# Sequence edits at the interface of a minibinder and a YceI-like protein

The target is the lipid/polyisoprenoid-binding YceI-like domain-containing protein from Acidobacteria bacterium RIFCSPLOWO2_12_FULL_66_21.

Target sequence: MEAMKPVARCTIALAVMLTLTAPAVAQKYQGVAVKSGRAAFKFAGKDLAFNHVEGGLQQVEGFTLATLVFRPDLKGKWNTHLNLVLMYQAPGKVDLEAAFTMSGLSMFSDGDVSRFTKGKSKCTITLTRATPTEVEGTADCPLLHDIGGEVRPPLTNLTFSATTK

Starting minibinder sequence: MTPEELQEALDSDEGRGKRKLEETDDQILYRAATIRHNEETDTYTLTVYFVLSDLDGKVTNFFILAIITHKNEEVIKDIADIMLDN

Structure prediction before any mutation:
Amino acid sequence: MEAMKPVARCTIALAVMLTLTAPAVAQKYQGVAVKSGRAAFKFAGKDLAFNHVEGGLQQVEGFTLATLVFRPDLKGKWNTHLNLVLMYQAPGKVDLEAAFTMSGLSMFSDGDVSRFTKGKSKCTITLTRATPTEVEGTADCPLLHDIGGEVRPPLTNLTFSATTK
Amino acid sequence: MTPEELQEALDSDEGRGKRKLEETDDQILYRAATIRHNEETDTYTLTVYFVLSDLDGKVTNFFILAIITHKNEEVIKDIADIMLDN
């Protein structure tokens, strides 16, 4: 896919600007909690499966925003979790670089964060199901960074799913 | 909530940063967030906004992108970092 021109890559941004420049109306927030989901991936040389998910899917100005926290168990310490934020309208590749996208990925493990940093990290997230109620996809992130910009272990072979049904 | 109330919240210790997205001749559009701790439930609520302001930084309009409540503060901060691209 060829790179979109900056204006075209900001379709969500244009919709937001049009909404914000119109007379204010009461916003109706509609988020729905996920009921189940799973993430399986390779990180730091290990194959991991996080079978518990928290978070929700919400509809915002013609797109869905999924906020997902995957955990290995429900009662363990919060020292290990995988976060996904996904902004989408349809299946396909997630835009991780545009300024208006808030999509991203972060693995927290034993006090260390490994995350996608715009302009530095390398990560591809592809959605194979992307609806208002369900999201599924894959990802490969061969280059991740911590908050200070230091290189962290890659996160690869990710498959994930979450549903509100 | 009014633009004035949001501006007060973003300027307080609940504010969790701002990410400028666009600037025109007379307006700034940015993404911003607040995190509020509810002492009764011991939970944290992250709210993320698109915010429109004048060039002096006065909020003139906004809409809410997400409201996420979680009991673990580190999870909430990590999600905020992703969404604000910090």

All structures and outcomes here are computed predictions, and none comes from a measurement.

## The second helix and the strands

Round 1 makes E74M in the binder's second helix, where the glutamate has no steady contact with the target. The edit is predicted to strengthen binding and enters the parent sequence, the best design so far, on which each round builds. M74 rests against target F108, suggesting that a flexible nonpolar side chain covers an aromatic surface that glutamate leaves unused.

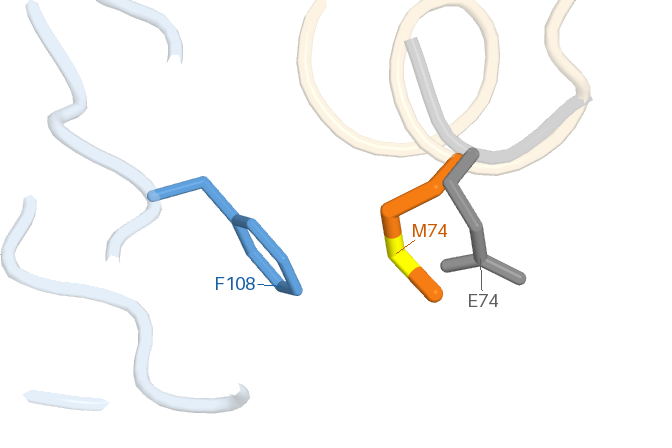
E74M beside target F108, with the old side chain gray, the new one orange and target residues blue. Dashes in these pictures mark polar contacts in a single prediction; the text goes by what most predictions agree on, which may be fewer bonds.

Round 2 makes I67V in the fourth strand, shortening a side chain that lies against target Y29. Predicted binding is about unchanged, and the parent sequence stands. V67 loses that contact but makes a backbone hydrogen bond to target Q58, perhaps an even exchange.

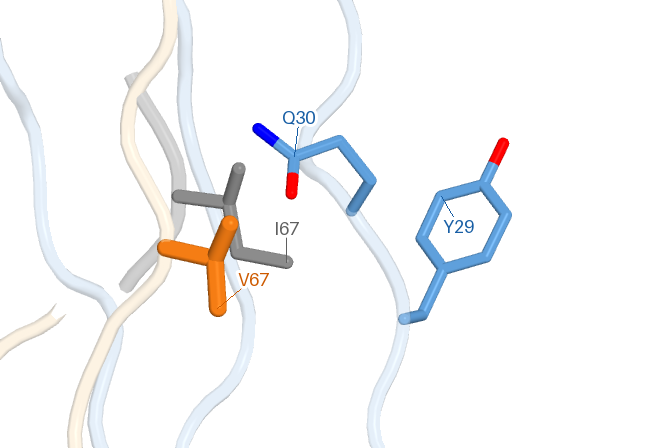
I67V with target Y29 and Q30.

In round 3, F50Y adds a hydroxyl to a third-strand ring that contacts target V16 and F100. The variant scores level with the parent sequence and is set aside. Y50 keeps both contacts and hydrogen bonds to the backbone of target F100, but the loss of a bond between binder D78 and target H81 may offset this.

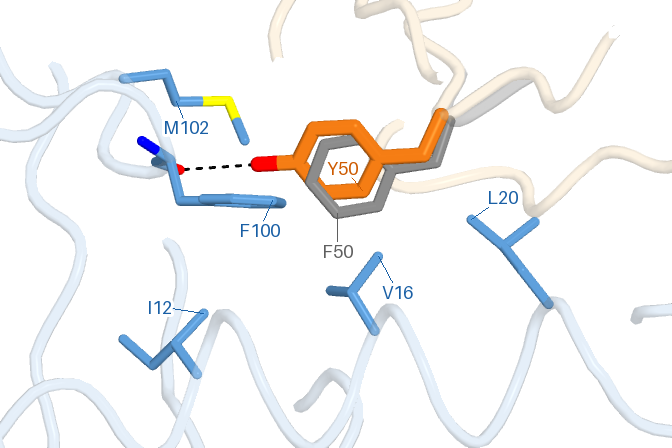
F50Y with target V16, F100 and M102.

Round 4 makes Q27N at a binder loop residue that only grazes target T21. There is no clear predicted effect, and the edit is dropped. N27 has no steady partner, consistent with a peripheral position.

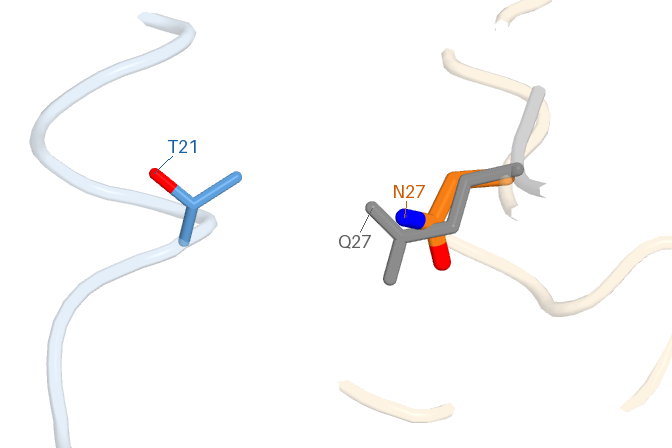
Q27N with target T21.

## Around the target loop at A99 to M102

Round 5 makes R31K in the second strand. The arginine hydrogen bonds to the backbone of target A99, touches target M102 and sits near the like charge of target K118. The result is a predicted gain, and the edit is carried forward. K31 keeps both contacts, while binder V48 and F50 now also reach target M102. Closer packing may explain the gain. Reduced repulsion from target K118 is less certain, since K31 lies near it in a later model.

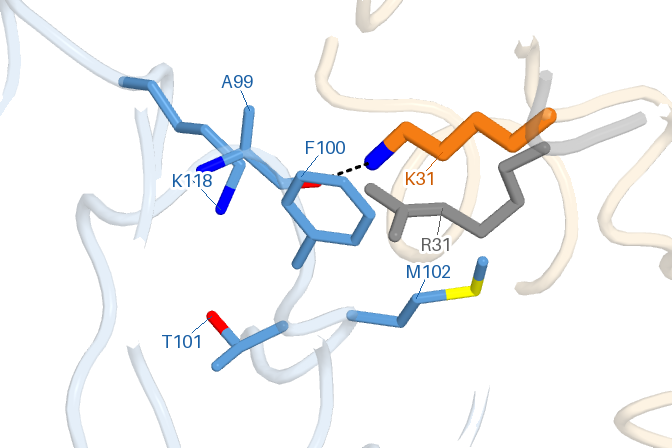
R31K with target A99, M102 and K118.

On the same strand, round 6 makes L29Y, replacing a leucine that touches target M17 and F100. Predicted binding is reduced, so leucine stays. The tyrosine finds no steady contact, binder K31 and V48 lose target M102, and binder F50 loses target F100. The larger, polar-tipped ring probably fits this nonpolar patch poorly.

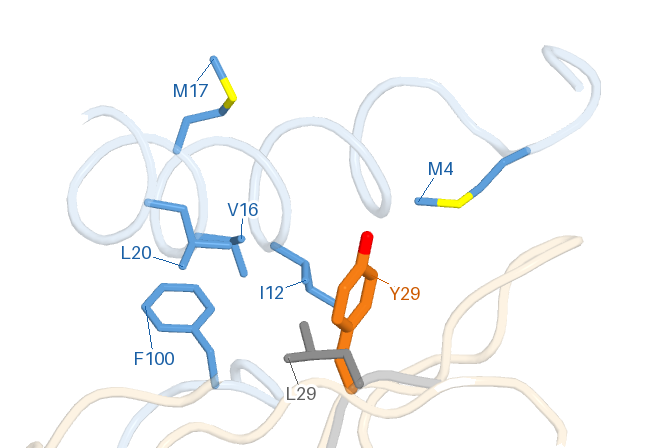
L29Y with target V16, M17, L20 and F100.

## Across the strands and the helical face

Round 7 combines F63N and L65Y in the fourth strand with I79H in the second helix. Binder F63 contacts target V16, T19, Q27, V60 and E61; binder L65 contacts target V60 and M102; and binder I79 skims target V69, N83 and V85. The variant scores far below the parent sequence and is discarded. It cannot be placed reliably on the target, so its contacts are unknown. Adding polar groups at three nonpolar positions may be responsible, but no single edit can be blamed.

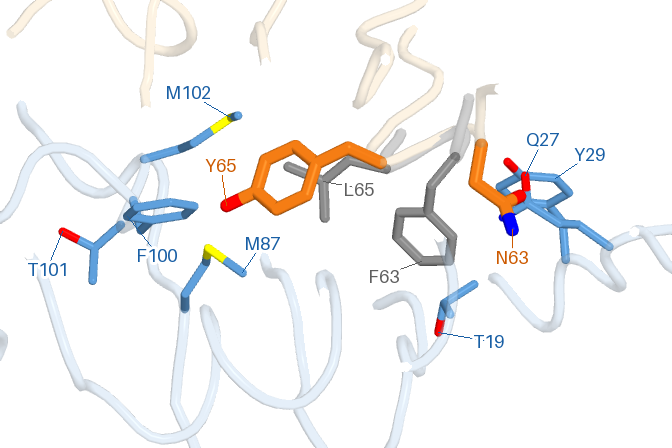
F63N and L65Y laid onto the parent sequence's pose, with target T19, Q27, Y29 and M102.

Round 8 makes E22M in the first strand, where the glutamate brushes target V7, A8 and F100. Predicted binding is essentially unchanged, and the edit is not kept. M22 settles against target F100, apparently adding little at a ring that other binder residues already cover.

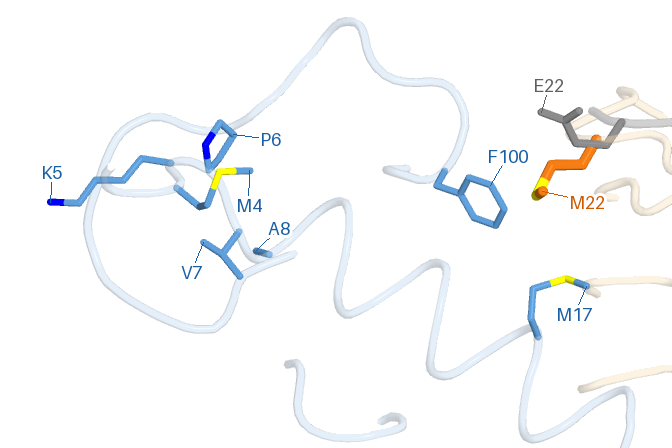
E22M with target V7, A8 and F100.

Round 9 joins F62G in the fourth strand to V75S and I82Y in the second helix. Binder F62 only grazes target L20, whereas binder V75 sits against target V69, W78 and H81, and binder I82 against target N83, V85 and G104 to S106. A large predicted loss follows, and all three edits are dropped. No dependable bound structure emerges. Glycine could loosen the strand, serine removes nonpolar surface and tyrosine could crowd the target, but these possibilities are not separated.

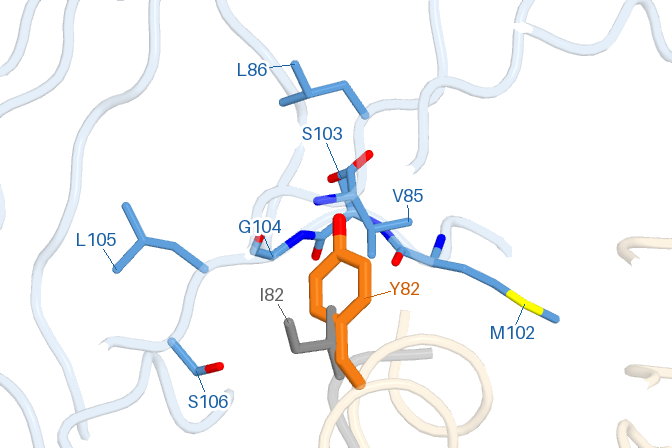
I82Y laid onto the parent sequence's pose, with target V85, G104, L105 and S106.

In round 10, D78F replaces a second-helix aspartate that hydrogen bonds to target H81. This edit alone is predicted to weaken binding greatly and is rejected. The binder's placement becomes uncertain. A bulky ring that cannot replace the hydrogen bond probably suits this largely polar part of the target poorly.

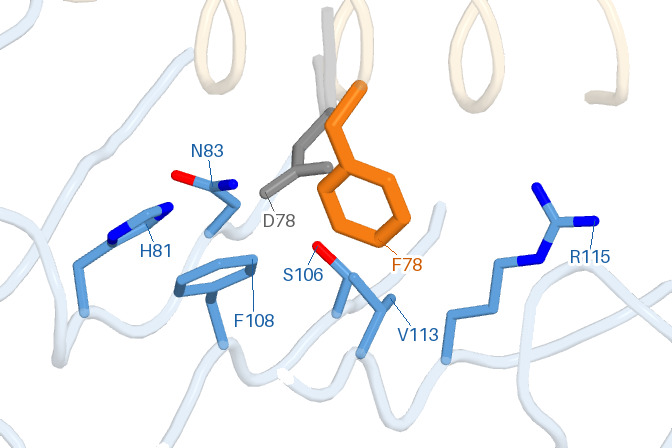
D78F laid onto the parent sequence's pose, with target H81, N83, S106, F108 and R115.

Round 11 combines F50L, F63K and I79M. Binder F50 touches target V16, F100 and M102; binder F63 spans target V16, T19, Q27, V60 and E61; and binder I79 makes only the glancing contacts described in round 7. Predicted binding is improved, and all three edits enter the parent sequence.

L50 retains target V16 and F100, K63 lies against target L20 and forms a salt bridge with target E61, and M79 reaches target T67 and L68. Binder D78 also gains hydrogen bonds to target N83 and S106 and contact with target F108. Together these appear to outweigh lost packing around target F100 and M102, although each edit's share is unresolved here.

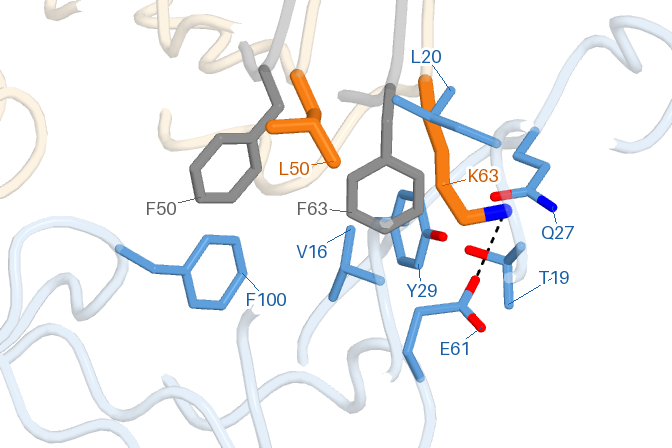
F63K and F50L with target V16, L20, E61 and F100.

## The strands facing target M17, L20 and E61

Round 12 makes K63L, replacing the lysine that touches target L20 and pairs with target E61. The variant scores below the parent sequence, and lysine is retained. L63 only skims target T19 and E61, and a salt bridge between binder D78 and target R115 also disappears. The loss suggests that the charge at position 63 contributes.

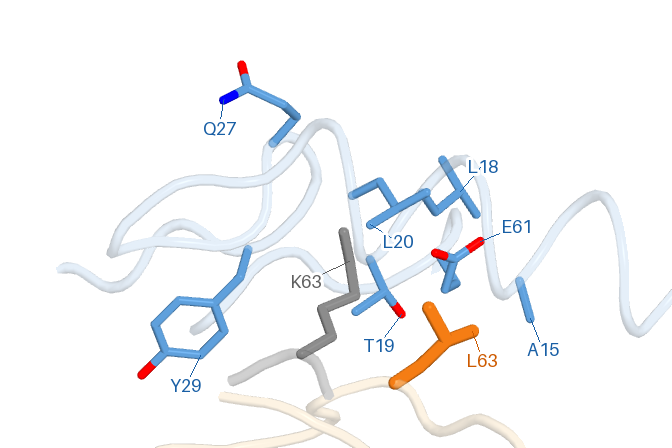
K63L with target T19, L20 and E61.

Round 13 makes L29I at a leucine whose contact is now with target M17 alone. Neither a gain nor a loss is predicted, so the parent sequence stands. I29 keeps that contact. Taken with round 6, this suggests that the site accepts either aliphatic shape more readily than tyrosine.

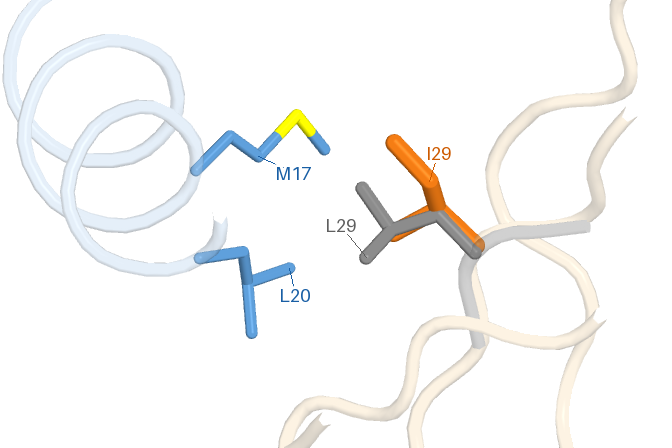
L29I with target M17 and L20.

In round 14, K63G removes the side chain that meets target L20 and E61. Predicted binding is sharply reduced, and the edit is discarded. The binder shifts on the target, G63 scarcely reaches target T21, and binder D78 again loses its bridge to target R115. Glycine gives up packing and strand rigidity as well as charge, which may be why it costs more than leucine.

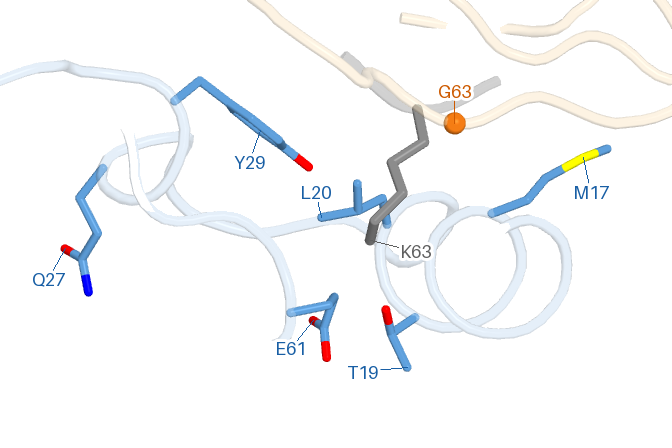
K63G with target T19, L20 and E61.

Round 15 makes F62M at the neighboring residue, which lightly touches target L20. The variant scores about even with the parent sequence and is not adopted. M62 makes the same marginal contact, so the ring seems to offer the interface little.

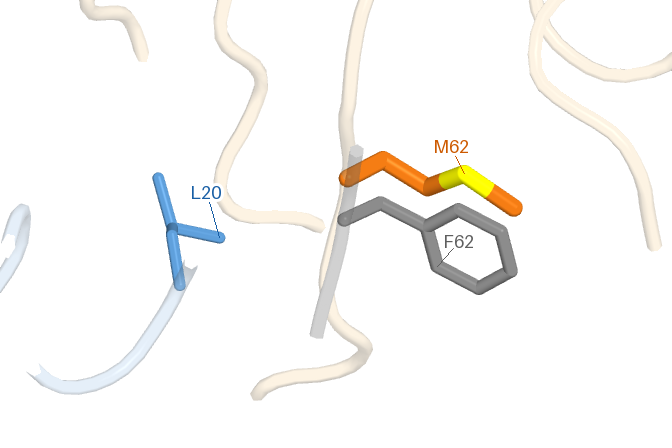
F62M with target L20.

## The binder's tail and strands

Round 16 makes D85L in the C-terminal loop, where the aspartate lies against target K118 and forms a salt bridge with it. The edit is predicted to weaken binding and is dropped. L85 merely brushes target R115. Binder N86 gains a hydrogen bond to the backbone of target K118, but this apparently does not replace the charge pair.

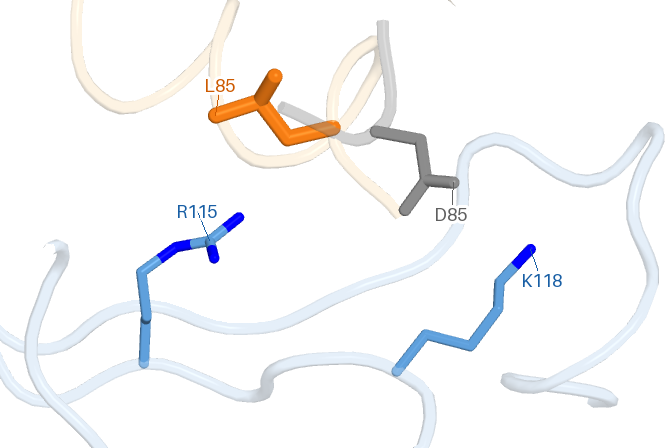
D85L with target R115 and K118.

Round 17 makes K63M, exchanging the lysine at target L20 and E61 for an uncharged chain of similar reach. The outcome is a predicted loss, and K63 stays. M63 contacts target T19, L20 and E61, yet the local salt bridge is gone, as is the one from binder D78 to target R115. Because packing survives, this is the clearest indication that the positive charge matters, whether directly or through how the binder sits.

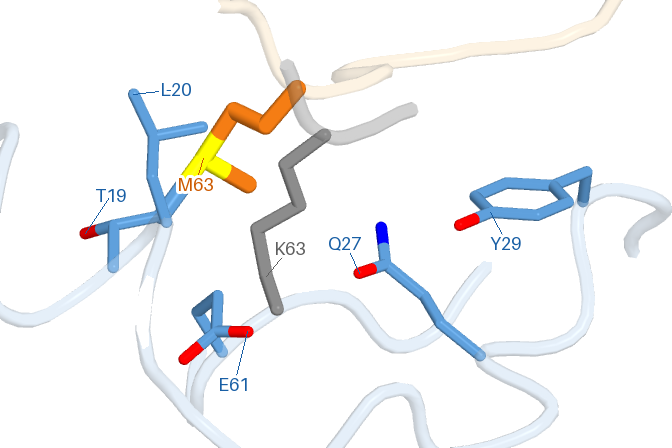
K63M with target T19, L20 and E61.

Round 18 makes E22G at the first-strand glutamate, which has no steady target contact in the current parent sequence. Predicted binding stays about the same, and the edit is not kept. G22 only grazes target V7. With methionine also neutral, this side chain seems to matter little.

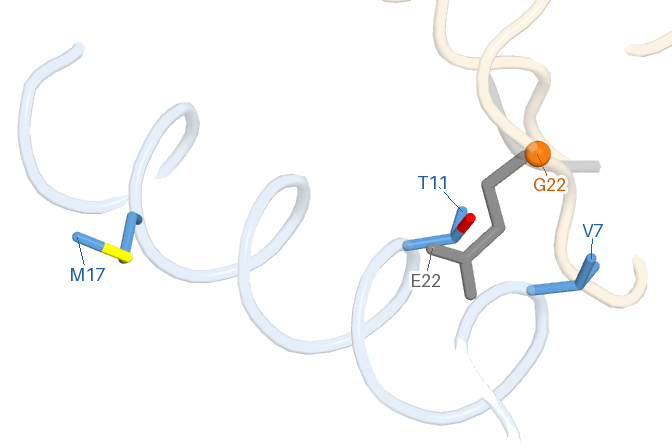
E22G with target V7, T11 and M17.

## The whole interface

The best design is the parent sequence established in round 11, carrying R31K, F50L, F63K, E74M and I79M. It scores far above the starting design in predicted binding, and its interface is modelled with confidence.

Final sequence: MTPEELQEALDSDEGRGKRKLEETDDQILYKAATIRHNEETDTYTLTVYLVLSDLDGKVTNFKILAIITHKNEMVIKDMADIMLDN

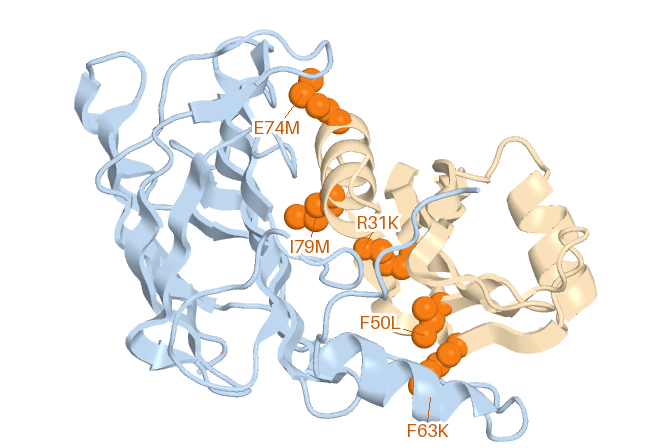
The final complex, with the target pale blue, the binder pale orange and side chains that differ from the start as orange spheres.

On the binder's second helix, the predictions favor nonpolar side chains around a polar center. Binder M74 covers target F108, binder V75 meets target V69, W78 and H81, binder M79 reaches target T67 and L68, and binder I82 and M83 share target V85. Of these, only M74 is tested alone. Amid them, the small, acidic D78 bonds to target N83, S106 and R115. Binder D81 and D85 add salt bridges to target R115 and K118, respectively.

On the strands, the predictions favor lysine at 63 opposite target E61, lysine over arginine at 31 beside the backbone of target A99 and T101, and leucine or isoleucine at 29 against target M17. Binder L21, L50 and L65 supply nonpolar contact around target F100 and M102, while the backbone at binder 64 and 67 hydrogen bonds to target Y29 and Q58.

The predictions argue against phenylalanine at binder position 78, tyrosine at 29, leucine at 85 and loss of the charge at 63, especially to glycine. They also disfavor the combined edits that put more polar groups at 63, 65 and 79, or at 75 and 82 alongside glycine at 62. The single edits tried at peripheral positions 22, 27 and 62 offer no predicted gain.